User: The target is cytochrome c oxidase subunit 6B-like protein new16 from Golovinomyces cichoracearum.

Target sequence: MAPTFFTTSTSTATATIAPDRSKREKCWLARDNFFSCLDKHNIVDSIREKNKVDKVCRNENTSFEADCISSWVTYFKQRRVAEWKKSQAIEKLEAEGAVRLEGQLPPPPVKR

Starting minibinder: SRARRRAKRRLRNALLIALGILVKHGGPRMARVGKRVRRHIRRAVRRNDFRRARRIASTLERLVRIIPLSRSQRRSARRALRAARRRIRRLARQ

Co-folded model of the target and the binder:
């Protein structure tokens, strides 16, 4: 499973203030292509796993770093990790109520 | 006992306060799940499932670190979660 929401760019719209629309779109496409490669290889934190990135996603990372200014590259890489951590915590909160996997019916209403 | 019922209400309310801050500022997915998590909190406290209440509190604490909150919002959420943990410890004692 490879969630695509790591590439949600709406909240980063301020990073697209660069005057050249064509360059901004190239950056976003290269970012999405790189993150797709990371998803395929189960890499969340591309900064910490640089060696693996260089082995399996080198071309995609090179293009991403070439098409985006360096501060945007760092920001997008860090944001991917933060969004993944948020997703994991939300899944854990949701799971706290879903204990039906043991074949148990929902508990009866608590009487007073 | 009246004291125990009051402590349970205060625990429930503290967790709901922290969750409310996170739902309001945590983005669309957090907002979508907020209703279900409120039900989980109420059920856990009602059933004296303080192990689950503790797990929920811990996960909310993690989200307070991750979600971009103002200094005031983060302080308020942390205060509520500290109060919740104190009440869990008290309520879980035999």
């Amino acid at each position: 499973m490879a969630p695509t929401f790591f590439t949600t760019s709406t909240s980063t719209a301020t990073a697209t203030i660069a005057p050249d629309r064509s360059k901004r779109e190239k950056c976003w496409l290269a970012r999405d292509n790189f993150f797709s490669c990371l998803d395929k290889h189960n890499i969340v934190d591309s900064i910490r796993e640089k060696n693996k990135v260089d082995k399996v996603c080198r071309n995609e990372n090179t293009s991403f770093e070439a098409d985006c200014i360096s501060s945007w590259v760092t920001y997008f890489k860090q944001r991917r990790v933060a969004e993944w951590k948020k997703s994991q915590a939300i899944e854990k909160l949701e799971a706290e109520g879903a204990v039906r996997l043991e074949g148990q019916l929902p508990p009866p209403p608590v009487k007073r | 006992s009246r004291a125990r019922r009051r402590a349970k209400r205060r625990l429930r309310n503290a967790l709901l306060i922290a969750l409310g801050i996170l739902v309001k500022h945590g983005g669309p997915r957090m907002a979508r799940v907020g209703k279900r998590v409120r039900r989980h909190i109420r059920r856990a406290v009602r059933r004296n499932d303080f192990r689950r209440a503790r797990r929920i509190a811990s996960t909310l604490e993690r989200l307070v670190r991750i979600i971009p909150l103002s200094r005031s919002q983060r302080r308020s959420a942390r205060r509520a979660l500290r109060a919740a943990r104190r009440r869990i410890r008290r309520l879980a004692r035999q």

Model: The structures and binding effects described here, however plausible, are predictions rather than measurements.

User: The first trial changes the binder by R36->E, V37->F, R52->Q and R62->E. What is the predicted consequence for target engagement?

Model: Probably much weaker engagement, so the start remains the working design. Originally, binder R36 and R52 form salt bridges with target E94 and E96, V37 rests against target L93, and R62 sits near the similarly charged target K92. The variant has no reliable placement. Removing two salt bridges while enlarging a packed side chain may explain that, but no single change can be blamed.

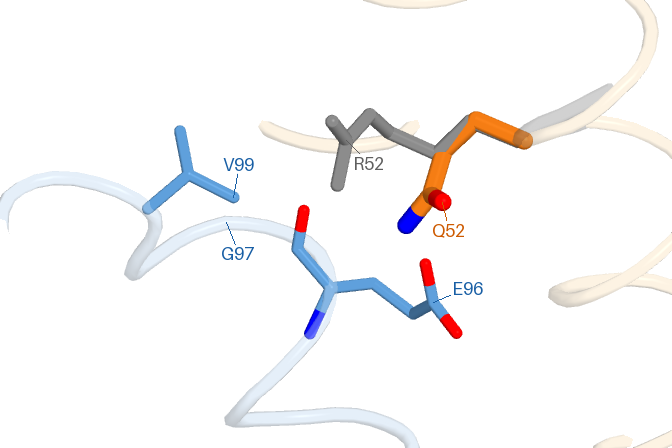
R52->Q overlaid on the earlier pose near target E96, G97 and V99, with the old side chain gray, the new one orange and target residues blue. The close-ups each come from a single predicted structure, whose polar contacts are dashed; some don't hold up in repeat predictions, and the text doesn't count them.

User: Could D49->E with I66->V boost predicted binding?

Model: Yes, it likely boosts binding, and both changes enter the working design. Binder loop position 49 makes no lasting contact either way. On helix 3, V66 keeps isoleucine's contacts with target K85 and K86, adds target A82, and hydrogen-bonds through its backbone to target R79. The smaller side chain may let this end of the helix settle closer.

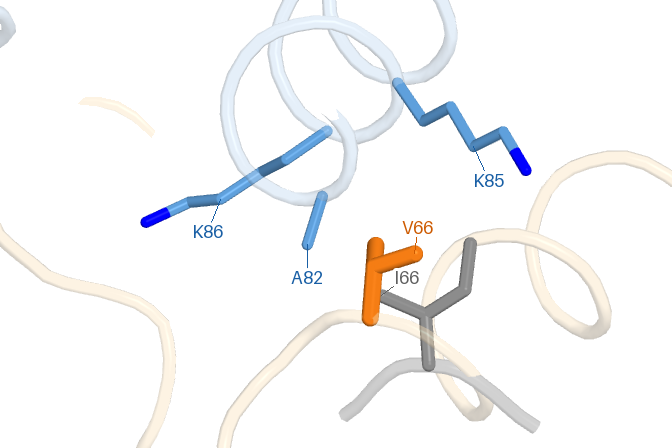
I66->V beside target A82, K85 and K86.

User: Is a variant with R55->K and P68->A predicted to bind more tightly than the working design?

Model: No, far less tightly in the prediction. Binder R55 lies against target E96 and forms a salt bridge with it, whereas lysine only grazes it. Binder R52 loses its bridge to that glutamate too, and loop position 68 gives up a faint contact with target R79. Keeping a positive charge may not be enough without arginine's reach and broad tip.

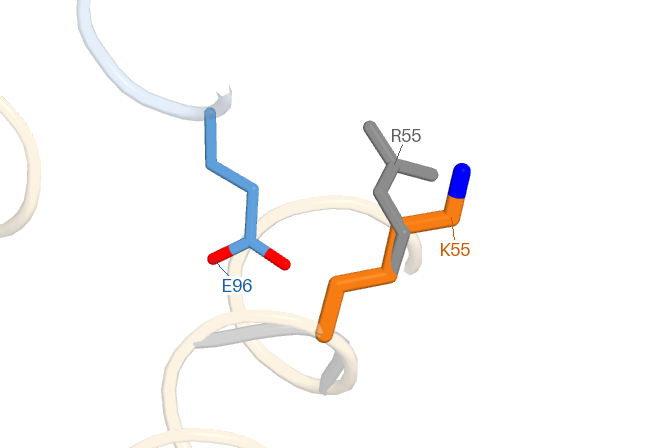
R55->K near target E96, with the old binder overlaid on the new pose.

User: Are G26->A, R52->H and R62->K expected to enhance or reduce affinity?

Model: They are expected to reduce it greatly. On binder helix 1, position 26 loses its backbone hydrogen bond to target K86. H52 gains a hydrogen bond and packing with target R100 but abandons the salt bridge and hydrogen bond to target E96. K62 still puts a positive charge beside target K92. A new contact between binder M30 and target L93 apparently cannot compensate.

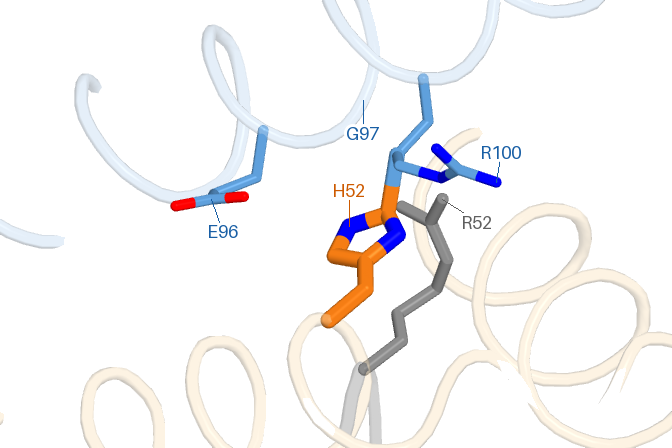
R52->H with target E96, G97 and R100.

User: Do R29->M, M30->Y, I56->V and V66->L help or hurt?

Model: They hurt predicted binding badly. In the working design, R29 hydrogen-bonds to target S87, both R29 and M30 lean on target I90, I56 meets target E96, and V66 nestles among target A82, K85 and K86. Methionine cannot replace that hydrogen bond, and tyrosine and leucine add bulk. These are only possible causes, since no dependable bound arrangement emerges.

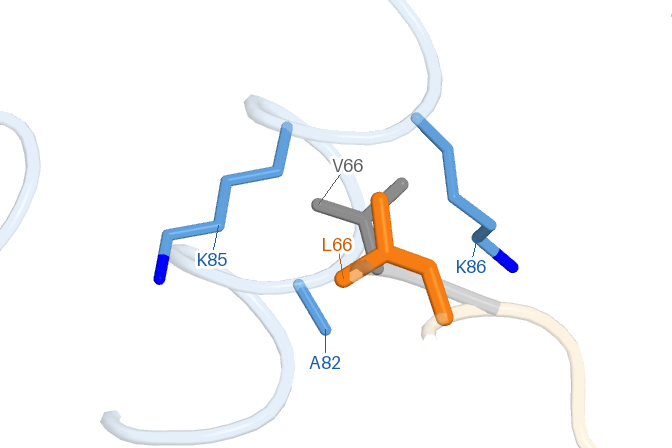
V66->L with target A82, K85 and K86.

User: Predict what V66->I and A80->G do to target engagement.

Model: Probably weaker engagement, so valine stays. Restoring isoleucine removes the contact with target A82 and the backbone hydrogen bond to target R79, mirroring the second trial. That supports valine, although glycine at binder position 80, away from the interface, could also loosen helix 4.

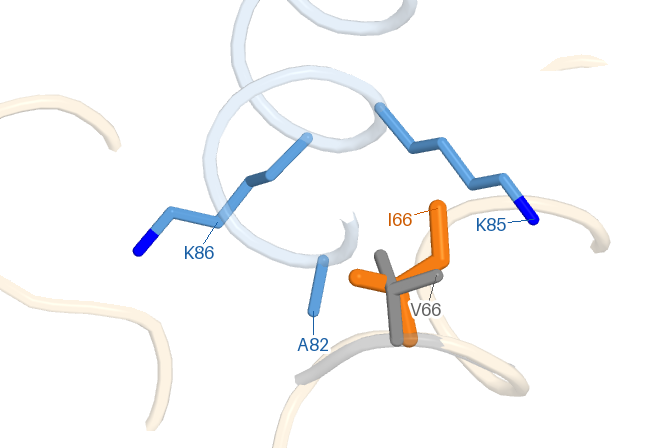
V66->I near target A82, K85 and K86, with the old binder overlaid on the new pose.

User: Could G26->P, R29->N and V66->E raise the computed affinity?

Model: No, they likely reduce it sharply. The variant cannot be placed with confidence, so the old contacts are the only guide. Proline constrains the backbone where G26 bonds to target K86, asparagine may be too short to reach target S87, and glutamate puts a charge where valine fits against target A82.

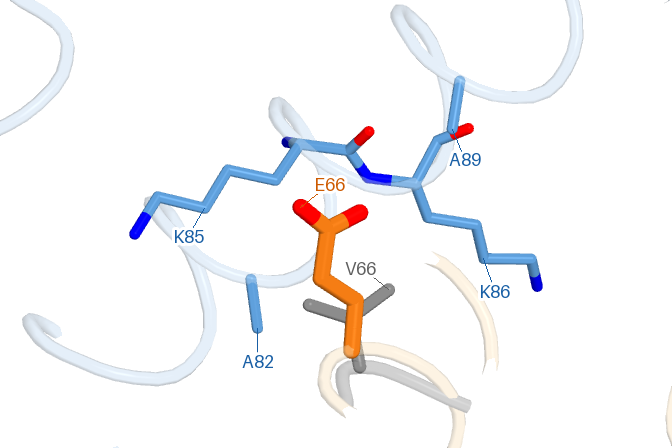
V66->E overlaid on the earlier pose near target A82, K85, K86 and A89.

User: With R47->F, R52->A and T59->I, is modelled binding tighter than in the working design?

Model: Yes, it is modelled as tighter, and all three changes are kept. On helix 3, I59 contacts target K92 as well as the A89 and L93 that threonine reaches, plausibly suiting this largely nonpolar patch better. F47 finds target Q104, and binder M30 and V33 both gain contact with target L93. The improvement comes even though A52 gives up the salt bridge to target E96, so that bridge is dispensable in this combination.

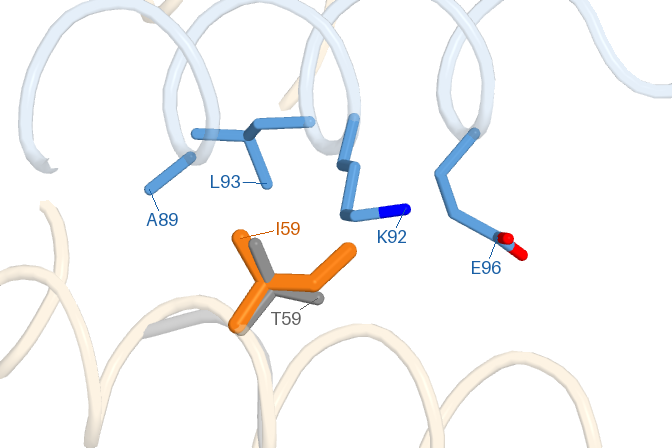
T59->I near target A89, K92, L93 and E96, with the old binder overlaid on the new pose.

User: Should L19->A, G27->T and R36->A be expected to enhance affinity or reduce it?

Model: The expectation is a large reduction. Beforehand, binder L19 only brushes target L93, G27 has no stable contact, and R36 lies against target G97. These modest contacts do not readily explain why the variant lacks a convincing pose. The changes might disturb the binder's own packing or the turn after helix 1.

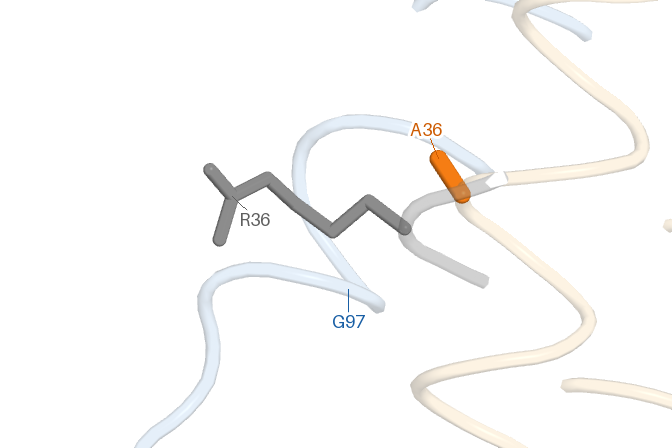
R36->A overlaid on the earlier pose beside target G97.

User: Does combining K24->S, H40->R and F47->R help or hurt?

Model: Neither: predicted binding is about level, and the working design stays as it is. Binder position 24 remains off the interface. R40 preserves histidine's hydrogen bond to the target E96 backbone and its packing with target E96 and V99, but loses G97 and L101. Position 47 trades target Q104 for P106. This edge of the interface seems tolerant.

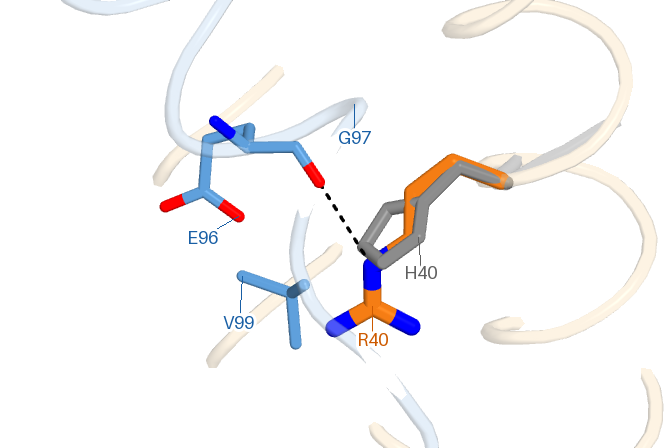
H40->R near target E96, G97 and V99, with the old binder overlaid on the new pose.

User: What is the predicted effect of V33->M, R36->I, E49->M and R62->K on engagement?

Model: Probably far weaker engagement. In the working design, V33 sits against target L93 and E94, R36 against target G97, E49 against target L101, and R62 against target K92. A longer side chain at 33 may crowd the central contact, and lysine at 62 would leave the repulsion unresolved. With no trustworthy structure for the variant, the cause is uncertain.

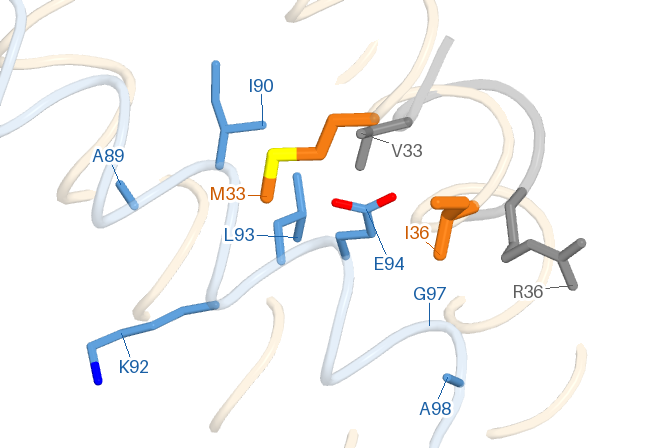
V33->M and R36->I overlaid on the earlier pose, with target residues including I90, L93, E94 and G97.

User: Could R29->Q, R43->E, E49->P and A52->N strengthen predicted binding?

Model: No, they likely weaken it. Binder Q29 still hydrogen-bonds to target S87 and touches target I90 but, being neutral, loses the salt bridge to target E94. P49 drops its contact with target L101, N52 makes no lasting contact, and position 43 stays marginal. Elsewhere, some packing is gained near target A82 and K86 and some is lost at target L93, E96 and V99, so the cost may be spread out.

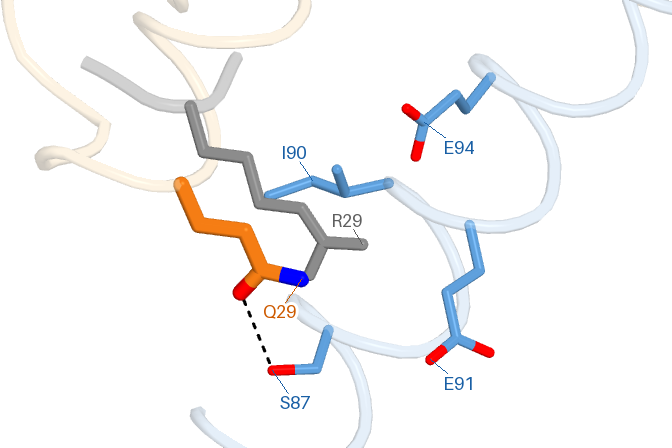
R29->Q with target S87, I90, E91 and E94.

User: Does the prediction have a G26->Y, V33->W and L60->G variant binding more tightly than the working design?

Model: No, it is predicted to bind much less tightly. Binder G26 normally bonds through its backbone to target K86, while V33 and L60 both contact target L93. No credible complex emerges for the variant. Two large aromatic rings may hold the helices away from the target, and glycine removes a nonpolar contact while possibly destabilizing helix 3.

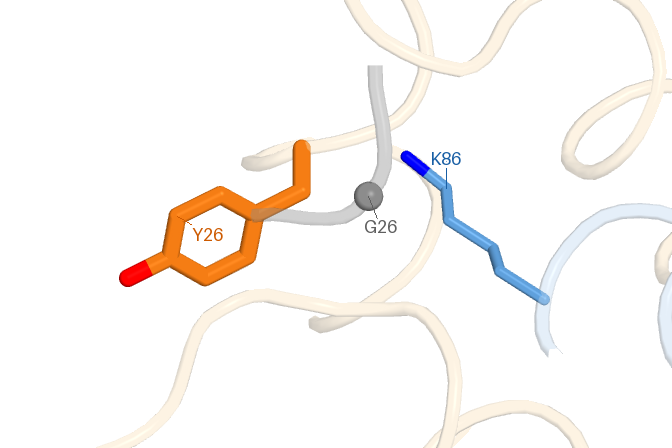
G26->Y overlaid on the earlier pose beside target K86.

User: Is the set V23->A, H40->M, A52->R and R62->E expected to be affinity-enhancing or affinity-reducing?

Model: It is expected to be enhancing, and all four changes join the working design. E62 turns a like-charge pairing with target K92 into a salt bridge. R52 recovers its salt bridge to target E96 and its hydrogen bond to that residue's backbone. Of histidine's contacts, M40 keeps only packing with target E96, and binder position 23 stays off the interface. Better charge matching is a plausible explanation, though no change is isolated, and R62->E does not rescue the first trial's combination.

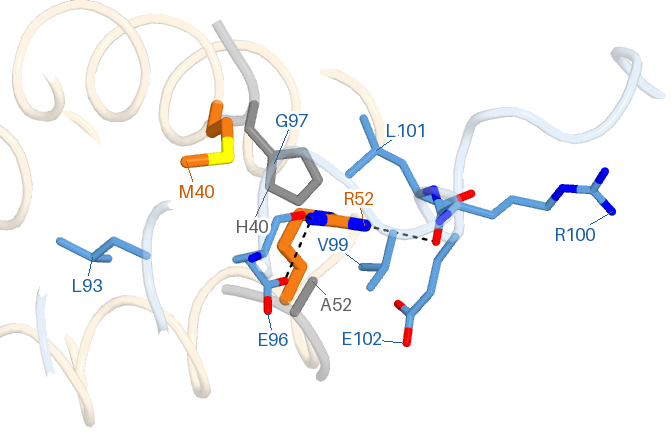
H40->M and A52->R with target residues including L93, E96, G97 and V99.

User: Do E62->K, L63->I and V66->I help or hurt?

Model: They hurt predicted binding severely. K62 replaces the salt bridge to target K92 with a like charge. I63 keeps target A89 but loses target K86, and I66 again lacks the contacts with target R79 and A82. The binder shifts, and its I67 also leaves target K86, suggesting that this end of helix 3 no longer seats well.

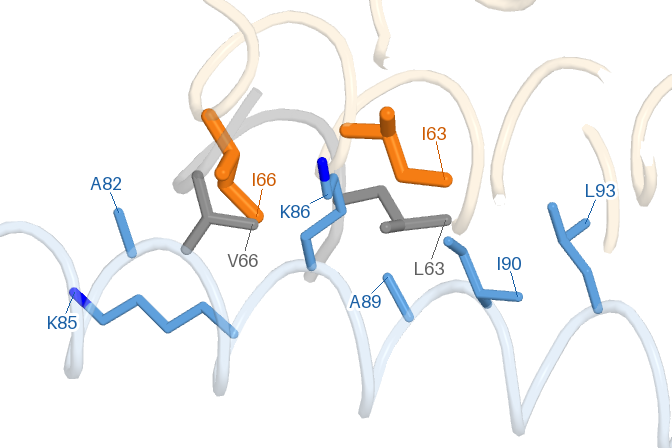
V66->I and L63->I with target residues including A82, K85, K86 and A89.

User: Predict the consequence of V37->A, R52->K, E62->R and L63->M for engagement.

Model: Probably weaker engagement, so none is kept. K52 retains the hydrogen bond to the target E96 backbone without the salt bridge, and R62 again sets a positive charge beside target K92. A37 still touches target L93, while M63 trades target K86 for I90 and L93. With packing largely preserved, the lost charge pairs seem the likelier cause.

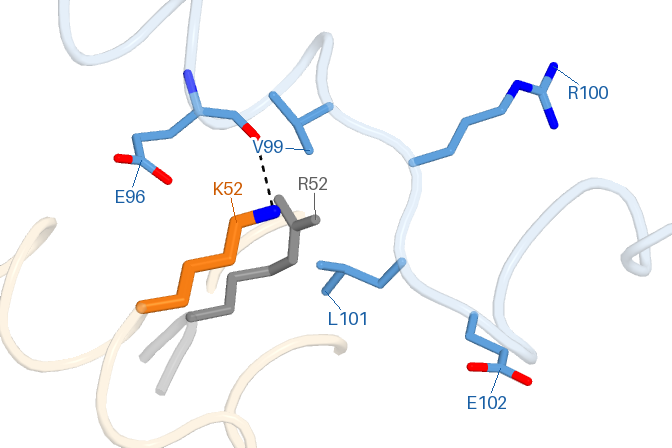
R52->K with target residues including E96, V99 and R100.

User: Which design comes out best, and what does this target want from a binder?

Model: The design from the fourteenth trial is best, with predicted binding far better than the start. Its net changes are V23->A, H40->M, R47->F, D49->E, T59->I, R62->E and I66->V.

Final sequence: SRARRRAKRRLRNALLIALGILAKHGGPRMARVGKRVRRMIRRAVRFNEFRRARRIASILEELVRVIPLSRSQRRSARRALRAARRRIRRLARQ

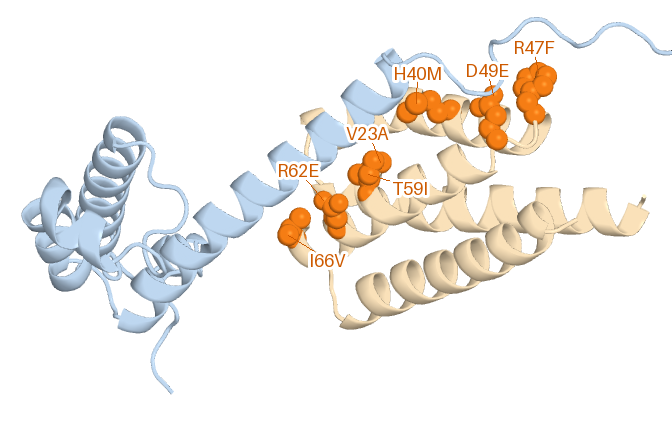
The whole final complex, with the target pale blue, the binder pale orange and side chains that differ from the start as orange spheres.

The predictions favor moderately sized nonpolar side chains on binder helices 2 and 3, with M30, V33, V37, I59 and L63 covering target A89, I90 and L93. They also favor small residues near target K86: glycine at binder position 26 and valine at 66.

Around that core, they favor complementary charges: binder R29 for target E94, binder R55 and R52 for target E96, and binder E62 for target K92. Position 52 can do without arginine in at least one combination, and binder positions 40 and 47 accept varied side chains.

They disfavor combinations that add bulk at binder positions 26, 30, 33 or 66, substitute lysine for the arginines facing target E96, remove R29 or R36, or return a positive charge to 62. Because every trial combines changes, each of these preferences remains an inference.